The target is a DUF4406 domain-containing protein from Campylobacter: MKKTMRLVYVASPYASISVAKDENQRRFYAKKIAVSACKKVVEAGYEPISPVLAFSDVFDEKTDREKVMKACLELLSNCSYIYFANSVYSKNSAGMKMEKRYARELGITELEFEQKKDEKWNE

The starting design is a 66-residue minibinder with two helices: SEVERKIERYIRKIIANARQYYKVLAKDEDSEEKKRRLKIYFQKISFYAKKLARAIRERERERARQ

Predicted structure:
Amino acid sequence: MKKTMRLVYVASPYASISVAKDENQRRFYAKKIAVSACKKVVEAGYEPISPVLAFSDVFDEKTDREKVMKACLELLSNCSYIYFANSVYSKNSAGMKMEKRYARELGITELEFEQKKDEKWNE
Amino acid sequence: SEVERKIERYIRKIIANARQYYKVLAKDEDSEEKKRRLKIYFQKISFYAKKLARAIRERERERARQ
Repeated sequence: MKKTMRLVYVASPYASISVAKDENQRRFYAKKIAVSACKKVVEAGYEPISPVLAFSDVFDEKTDREKVMKACLELLSNCSYIYFANSVYSKNSAGMKMEKRYARELGITELEFEQKKDEKWNE
Repeated sequence: SEVERKIERYIRKIIANARQYYKVLAKDEDSEEKKRRLKIYFQKISFYAKKLARAIRERERERARQ
């Protein structure tokens, strides 16, 4: 039983950030999105952990990308919840799709505390 | 196994330092001490993230020999 940890894996985009013109800019945007998502998790009373913030400065192009993803999924398996950052780049993120599939297989609860603005015509 | 114990240990270390990082981040202050603590916790998170990736590779090699 993991409820005492309140640990939330914060899934957020990296490779899918298409507006980025080079790797430095991509890393910068990815970190900003991850920090913003983590702050929302903290505001909701949970404890976030972000694989983007943990791994982006440790593993670079020399590191096998599959190895980094395996480390991320191992980390996820130790969290009580998963939260997906609400970003336009999240839709096309292959990593976030894999994290969602894996969380579902493990029975990890997806948190939904980010509220969309009222979209009158979306009703 | 020893590699499984290492993996669990590194995960616990990452989680513990992340908890401290975000607890400090949430403090209503803007001080050099806060910046110093955030840097220390972030460096520890990164350190154990590297060790975790190495341990997972080691586990994969052991499993491949079966």

The site on the target has a largely nonpolar middle, formed by Pro48 and Ile49 on a strand and by the helical residues Cys38, Leu53, Ala54, Phe55, Val68, Ala71 and Leu75. Charged target residues lie around it, including Glu47, Lys67, Lys70, Glu74 and the loop residues Asp57 and Asp60. Every structure here is predicted, and all statements about binding are inferred from those models, with nothing measured. The starting design cannot be placed on the target with confidence.

## I11T

The replacement I11T, in the binder's first helix, is predicted to be damaging. Threonine keeps the branched shape of isoleucine but is smaller and more polar, so the loss of nonpolar surface may be the cost. Neither design has a reliable placement, which leaves no contacts to check this against. Ile11 stays.

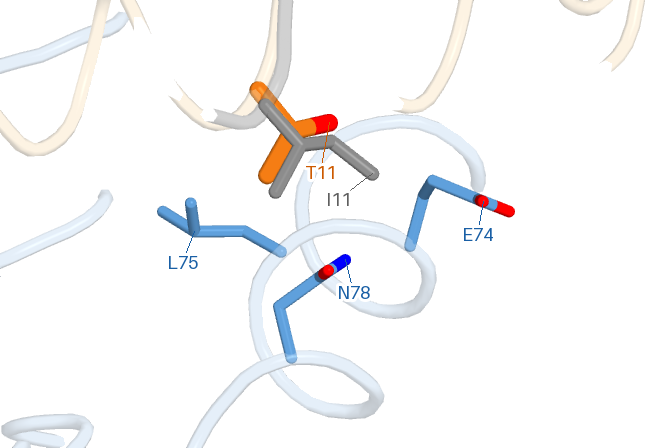
I11T near target Glu74, Leu75 and Asn78, with the old side chain in gray, the new one in orange and target residues in blue. Each close-up shows one of several predicted models, with close polar atoms joined by dashes; the discussion ignores those that don't recur across predictions.

## R57E

R57E, in the second helix, has a large positive predicted effect. The binder now takes up a definite position, in which its Glu57 lies against target Lys67 and forms a salt bridge with it. An arginine here would bring two positive charges together, so the reversal probably turns a repulsion into an attraction. This variant becomes the best design so far.

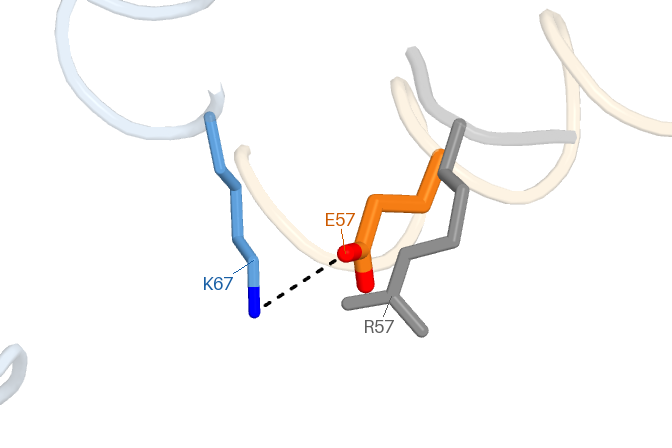
R57E beside target Lys67.

## Y21F

In the first helix, Y21F is predicted to weaken binding greatly. Binder Tyr21 rests on target Leu53, whereas phenylalanine finds no lasting partner. Binder Leu25 also leaves target Lys39, while binder Arg19 picks up target Thr4. Only a hydroxyl group has been removed, and the contacts do not show why it matters so much. Tyr21 is kept.

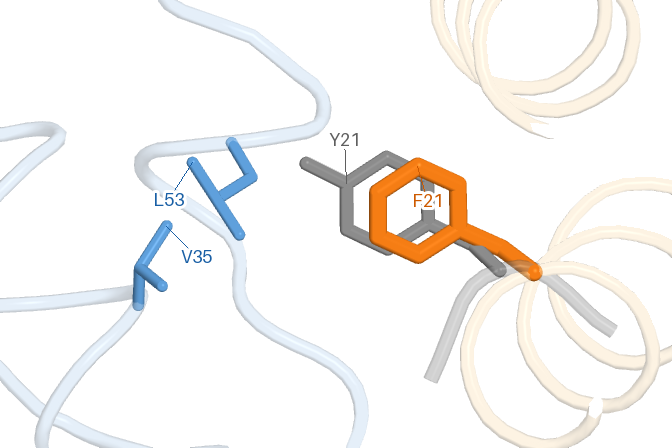
Y21F with target Val35 and Leu53.

## I11L

The predicted effect of I11L is strongly negative. In the best design so far, binder Ile11 packs against target Asn78; with leucine, the complex can no longer be modelled reliably. Leucine keeps the size and nonpolar character of isoleucine, and threonine keeps its branching near the backbone. Since both do worse, the position may need these properties together, and Ile11 remains.

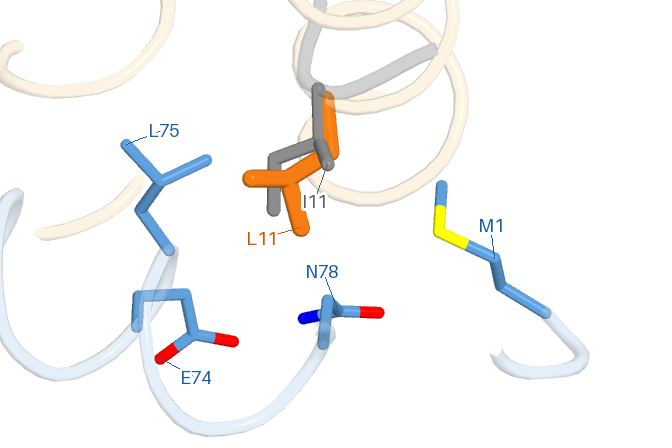
I11L with target Met1, Glu74, Leu75 and Asn78.

## Y22M/A49L

Y22M/A49L changes one residue in each helix and is predicted to weaken binding. Binder Tyr22 touches target Cys38, Pro48 and Leu53, and methionine keeps only the first two. Binder Leu49 meets the same target residues as the alanine, Ala54 and Phe55, while binder Ser46 gains a hydrogen bond to the backbone of that Ala54. A flexible chain may fill the space at position 22 less well than a ring, but the two effects cannot be separated. Neither replacement is carried forward.

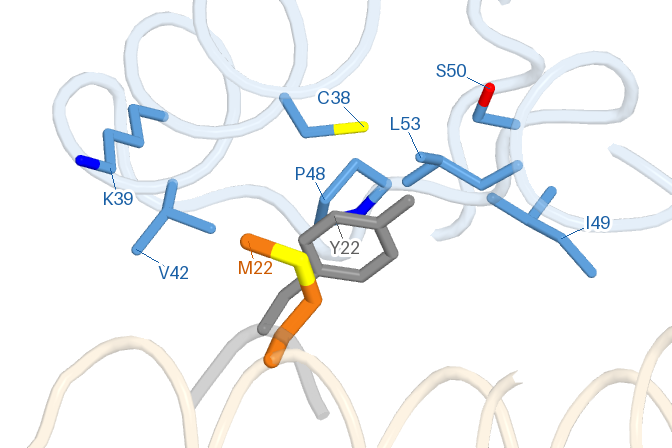
Y22M among target Cys38, Val42, Pro48 and Leu53.

## L25Y

L25Y, toward the end of the first helix, is predicted to be highly damaging. Binder Leu25 lies along target Lys39, whose side chain offers a nonpolar stretch below its charged tip. Tyrosine contacts target Val35 instead, which suggests that the long, rigid ring does not fit where the leucine sits. The design keeps Leu25.

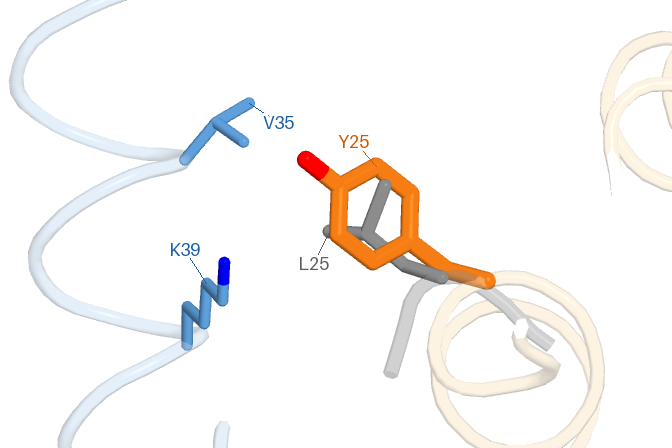
L25Y near target Val35 and Lys39.

## Y22F

Y22F is predicted to strengthen binding substantially. Binder Phe22 retains the tyrosine's contacts with target Cys38, Pro48 and Leu53 and adds Val42. Binder Ile11 and Leu52 both gain target Leu75, although binder Ala18 loses target Ile49.

A likely explanation is that this nonpolar pocket suits an aromatic ring but offers little to a hydroxyl, which must give up water to be buried. The same replacement has the opposite predicted effect at position 21, so even adjacent tyrosines need to be judged separately. Phe22 joins Glu57 in the best design so far.

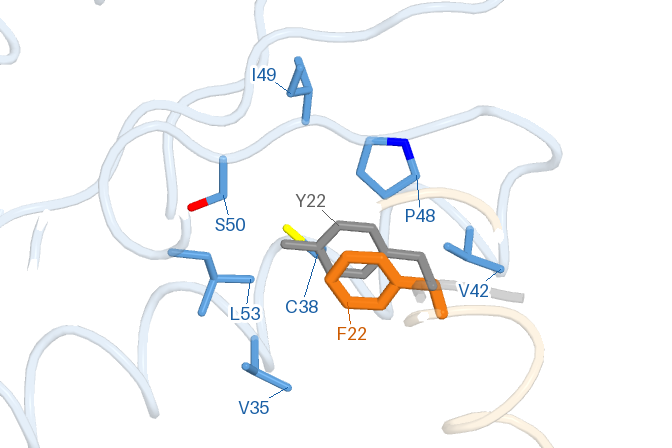
Y22F among target Cys38, Val42, Pro48 and Leu53.

## A49M/A53I

Enlarging two alanines of the second helix, A49M/A53I is predicted to be advantageous. Binder Ala49 reaches only target Ala54 and Phe55, while methionine extends to Val58, Ala71 and Leu75 as well. At binder position 53, isoleucine exchanges the alanine's contacts with target Phe59 and Lys67 for Val68. Elsewhere, binder Ile14 gains target Leu75 and binder Leu52 gains target Ala71, but binder Phe22 loses target Val42.

The two positions are one helical turn apart, and the larger side chains probably fill nonpolar space that the alanines leave open. Neither is tested alone, so the gain belongs to the pair. Both are carried forward.

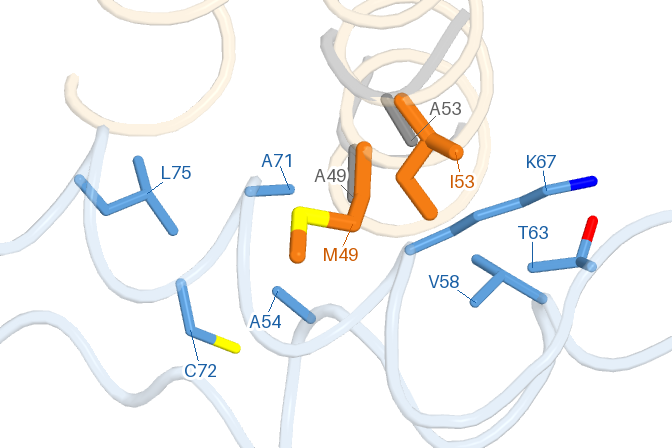
A49M/A53I with target Ala54, Val58, Lys67, Ala71 and Leu75.

## I45V

For I45V, in the second helix, the predicted effect is sharply negative. Valine touches target Ala54 just as isoleucine does, and binder Ser46 gains a hydrogen bond to that residue's backbone. However, binder Tyr21 loses target Leu53, and binder Met49 loses target Val58. The extra carbon of isoleucine may help hold the surrounding side chains in place, a role the new hydrogen bond does not appear to make up for. Ile45 stays.

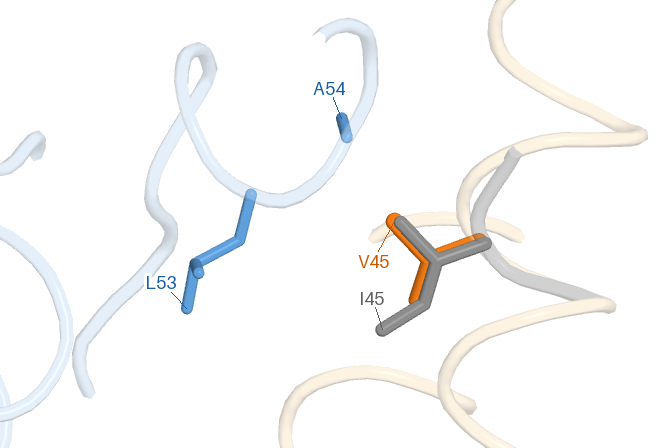
I45V beside target Leu53 and Ala54.

## K50L/I53L

K50L/I53L is predicted to weaken binding severely. In the best design so far, binder Lys50 leans on target Val58 and binder Ile53 on target Val68. With two leucines on this stretch of the second helix, the model gives no dependable binding position. The cause could be the lost charge at position 50, close to the target's acidic loop, the altered branching at position 53, or both. Neither replacement is adopted.

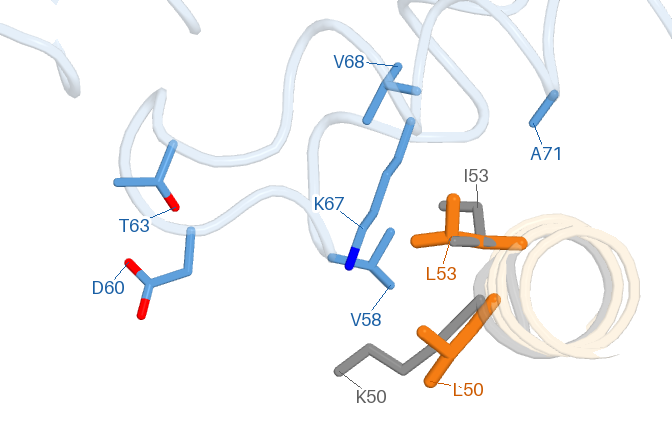
K50L/I53L with target Val58, Asp60, Lys67 and Val68.

## S46H

S46H is predicted to be very damaging. Binder Ser46, in the second helix, only grazes target Leu53, Ala54, Asp57 and Val58. Histidine engages the target more directly, hydrogen bonding to the backbone of Leu53 and packing against Ala54 and Asp57.

Around it, binder Phe22 regains target Val42, but binder Tyr21, Phe42 and Met49 lose target Leu53, Asp57 and Val58, respectively. The ring may act as a wedge, making its own contacts at the expense of its neighbors. The small serine is retained.

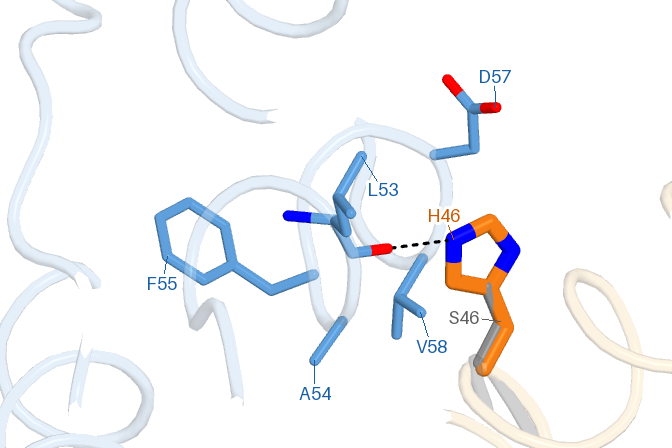
S46H with target Leu53, Ala54, Phe55, Asp57 and Val58.

## F22R

F22R has a large negative predicted effect. Arginine forms a salt bridge with target Glu47 and still touches target Pro48, but gives up the ring's contacts with target Cys38 and Leu53. Packing shifts along the first helix: binder Ile14 trades target Ile49 and Leu75 for Phe55, binder Ile15 and Ala18 gain target Leu75 and Ile49, respectively, and binder Tyr21 loses target Leu53. A charge pair at the edge seems a poor substitute for a filled nonpolar pocket, and Phe22 stays.

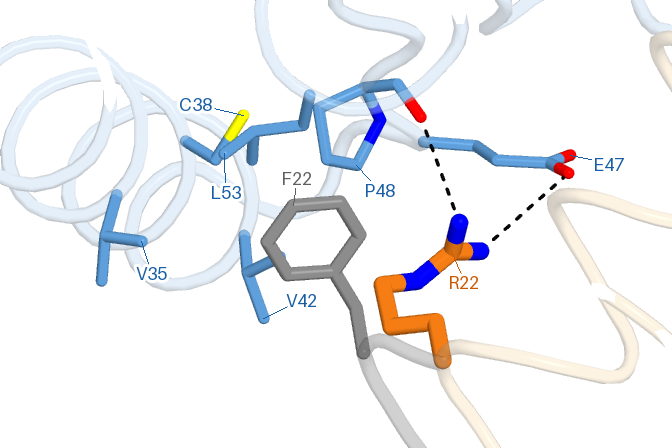
F22R among target Cys38, Glu47, Pro48 and Leu53.

## S46L/I56Y

Together, the second-helix replacements S46L/I56Y are predicted to weaken binding greatly. Beforehand, binder Ser46 sits lightly against the target, and binder Ile56 contacts target Ala71 and Glu74. Afterward, the binder's placement is too uncertain to read contacts from. Crowding at position 46 would agree with the histidine variant, although the bulky tyrosine could also be responsible. The pair is not kept.

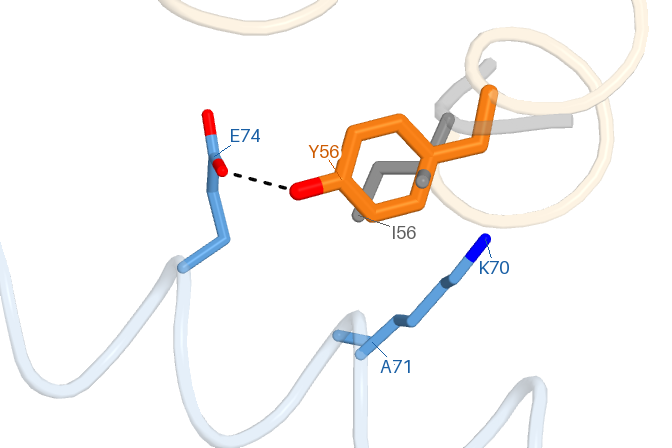
I56Y near target Lys70, Ala71 and Glu74.

## R54Q

R54Q is predicted to be tolerated, with little change either way. From the second helix, binder Arg54 forms a salt bridge with target Asp60 and a hydrogen bond with target Thr63, while glutamine makes no consistent contact. These links to a target loop may add little because water competes for the same polar groups. With no gain from the replacement, the best design so far keeps Arg54.

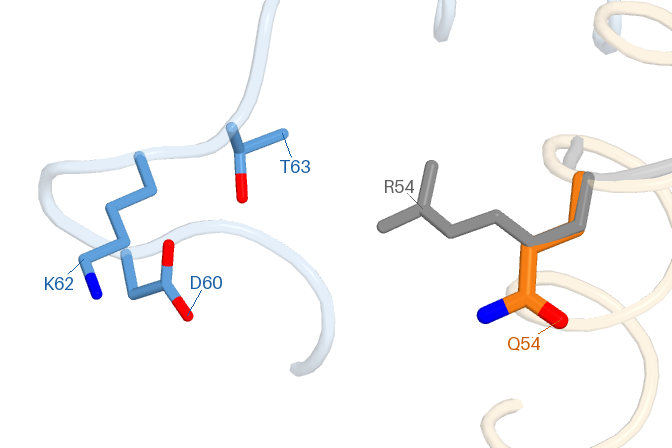
R54Q with target Asp60, Lys62 and Thr63.

## E60A

The predicted effect of E60A, near the end of the second helix, is about neutral. Binder Glu60 lies against target Lys70 and pairs with its charge, and alanine loses both interactions. The contrast with position 57 suggests that salt bridges differ widely in value, or that much of the gain there comes from removing the arginine. Glu60 is left in place.

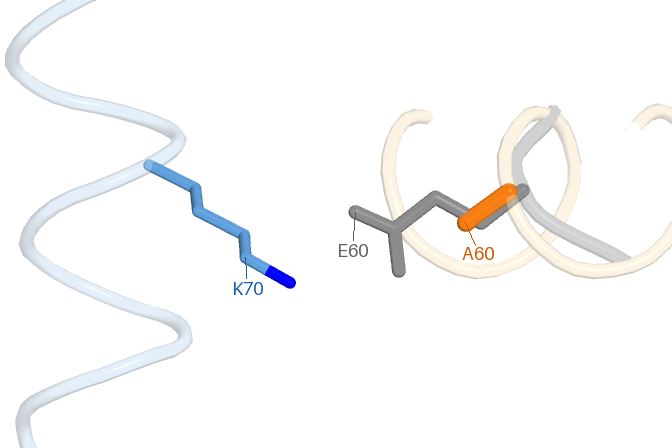
E60A beside target Lys70.

## I56V

I56V leaves predicted binding essentially unchanged. The shorter valine keeps the contact with target Glu74 but no longer reaches target Ala71. Meanwhile, binder Ile53 gains target Lys67 and Ala71, so a neighbor one turn away may compensate. The same shortening is far more costly at position 45. The best design so far retains Ile56.

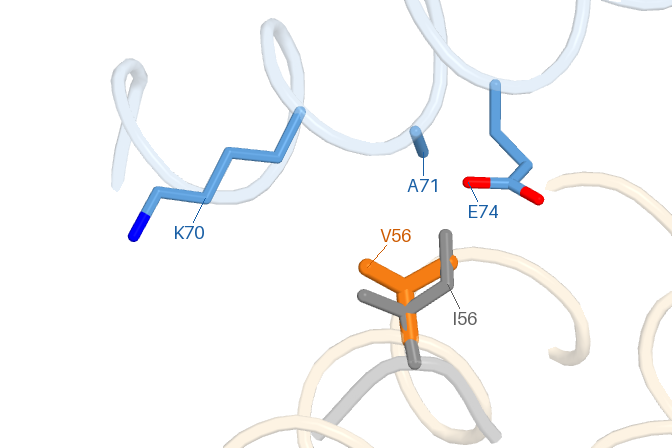
I56V near target Lys70, Ala71 and Glu74.

## I56Q

The polar replacement I56Q is predicted to be tolerated, without a clear benefit. Where isoleucine simply packs against target Ala71 and Glu74, glutamine touches target Lys70 and Ala71 and hydrogen bonds to their backbones and to Glu74. Binder Glu8 gains target Met1, and binder Glu60 loses its packing against target Lys70. The new hydrogen bonds may only repay the cost of taking the amide out of water. The replacement is not carried forward.

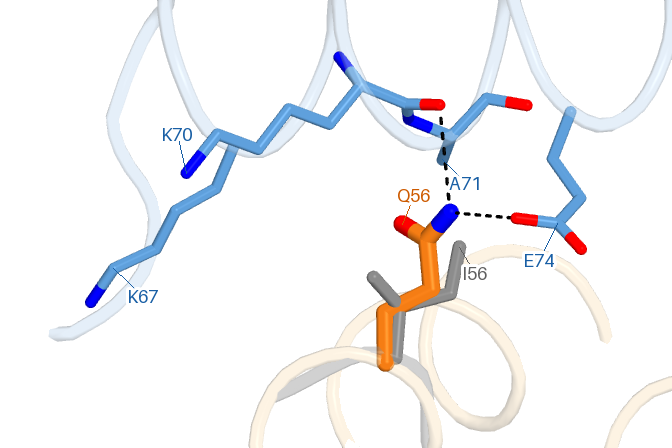
I56Q with target Lys67, Lys70, Ala71 and Glu74.

## R54D/I56V

R54D/I56V is predicted neither to strengthen nor to weaken binding appreciably. Binder Asp54 loses the arginine's links to target Asp60 and Thr63, and binder Val56 touches target Lys70 and Glu74 in place of Ala71 and Glu74. Binder Ile53 again gains target Lys67 and Ala71, while binder Met49 loses target Val58. Since I56V alone is about neutral, even a reversed charge at position 54 appears to matter little. The best design so far is unchanged.

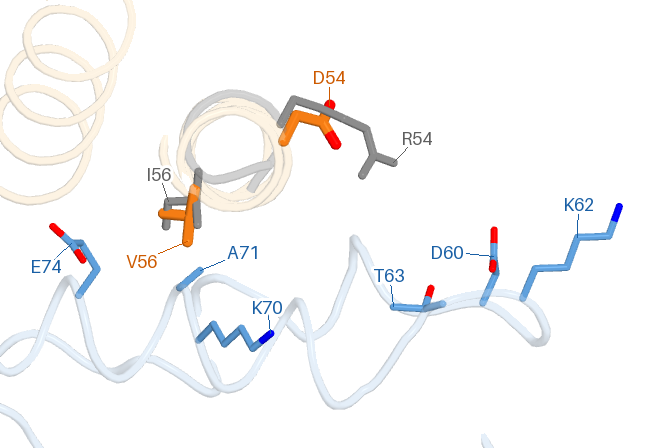
R54D/I56V with target Asp60, Thr63, Lys70, Ala71 and Glu74.

## The best design and what the target favors

The best design overall carries Y22F/A49M/A53I/R57E. It has a confidently modelled interface and is predicted to bind far better than the start.

Its sequence is: SEVERKIERYIRKIIANARQYFKVLAKDEDSEEKKRRLKIYFQKISFYMKKLIRAIEERERERARQ

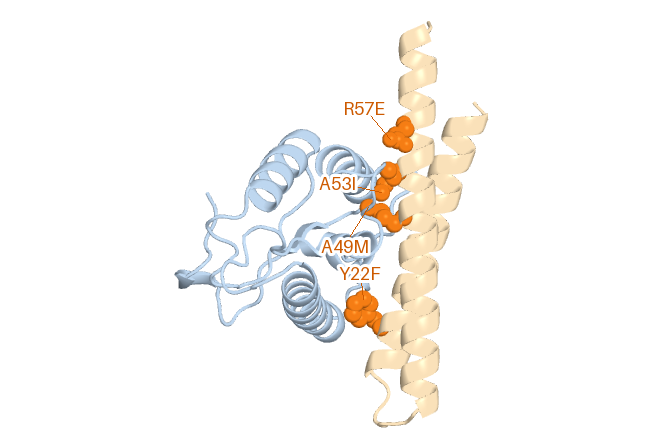
The whole final complex, with the target in pale blue, the binder in pale orange and the side chains that differ from the start as orange spheres.

The predictions favor a closely fitted nonpolar face built from both binder helices. On the first, they favor phenylalanine at position 22, against target Cys38, Pro48 and Leu53, supported by tyrosine at 21, leucine at 25 and isoleucine at 11. On the second, they favor isoleucine at 45 over target Ala54, a small residue such as serine at 46, and the pair of binder Met49 and Ile53, which covers target Phe55, Val58, Val68, Ala71 and Leu75.

The clearest predicted charge preference is for glutamate at binder position 57, opposite target Lys67. Other binder positions are more permissive: 54 accepts glutamine or aspartate, 56 accepts valine or glutamine, and 60 accepts alanine.

The predictions disfavor arginine at binder positions 22 and 57, added bulk at 25 and 46, and the paired leucines at 50 and 53. They also penalize seemingly conservative replacements at 11, 21 and 45. On this target, they favor preserving the central packing over adding a hydrogen bond or salt bridge that disturbs it.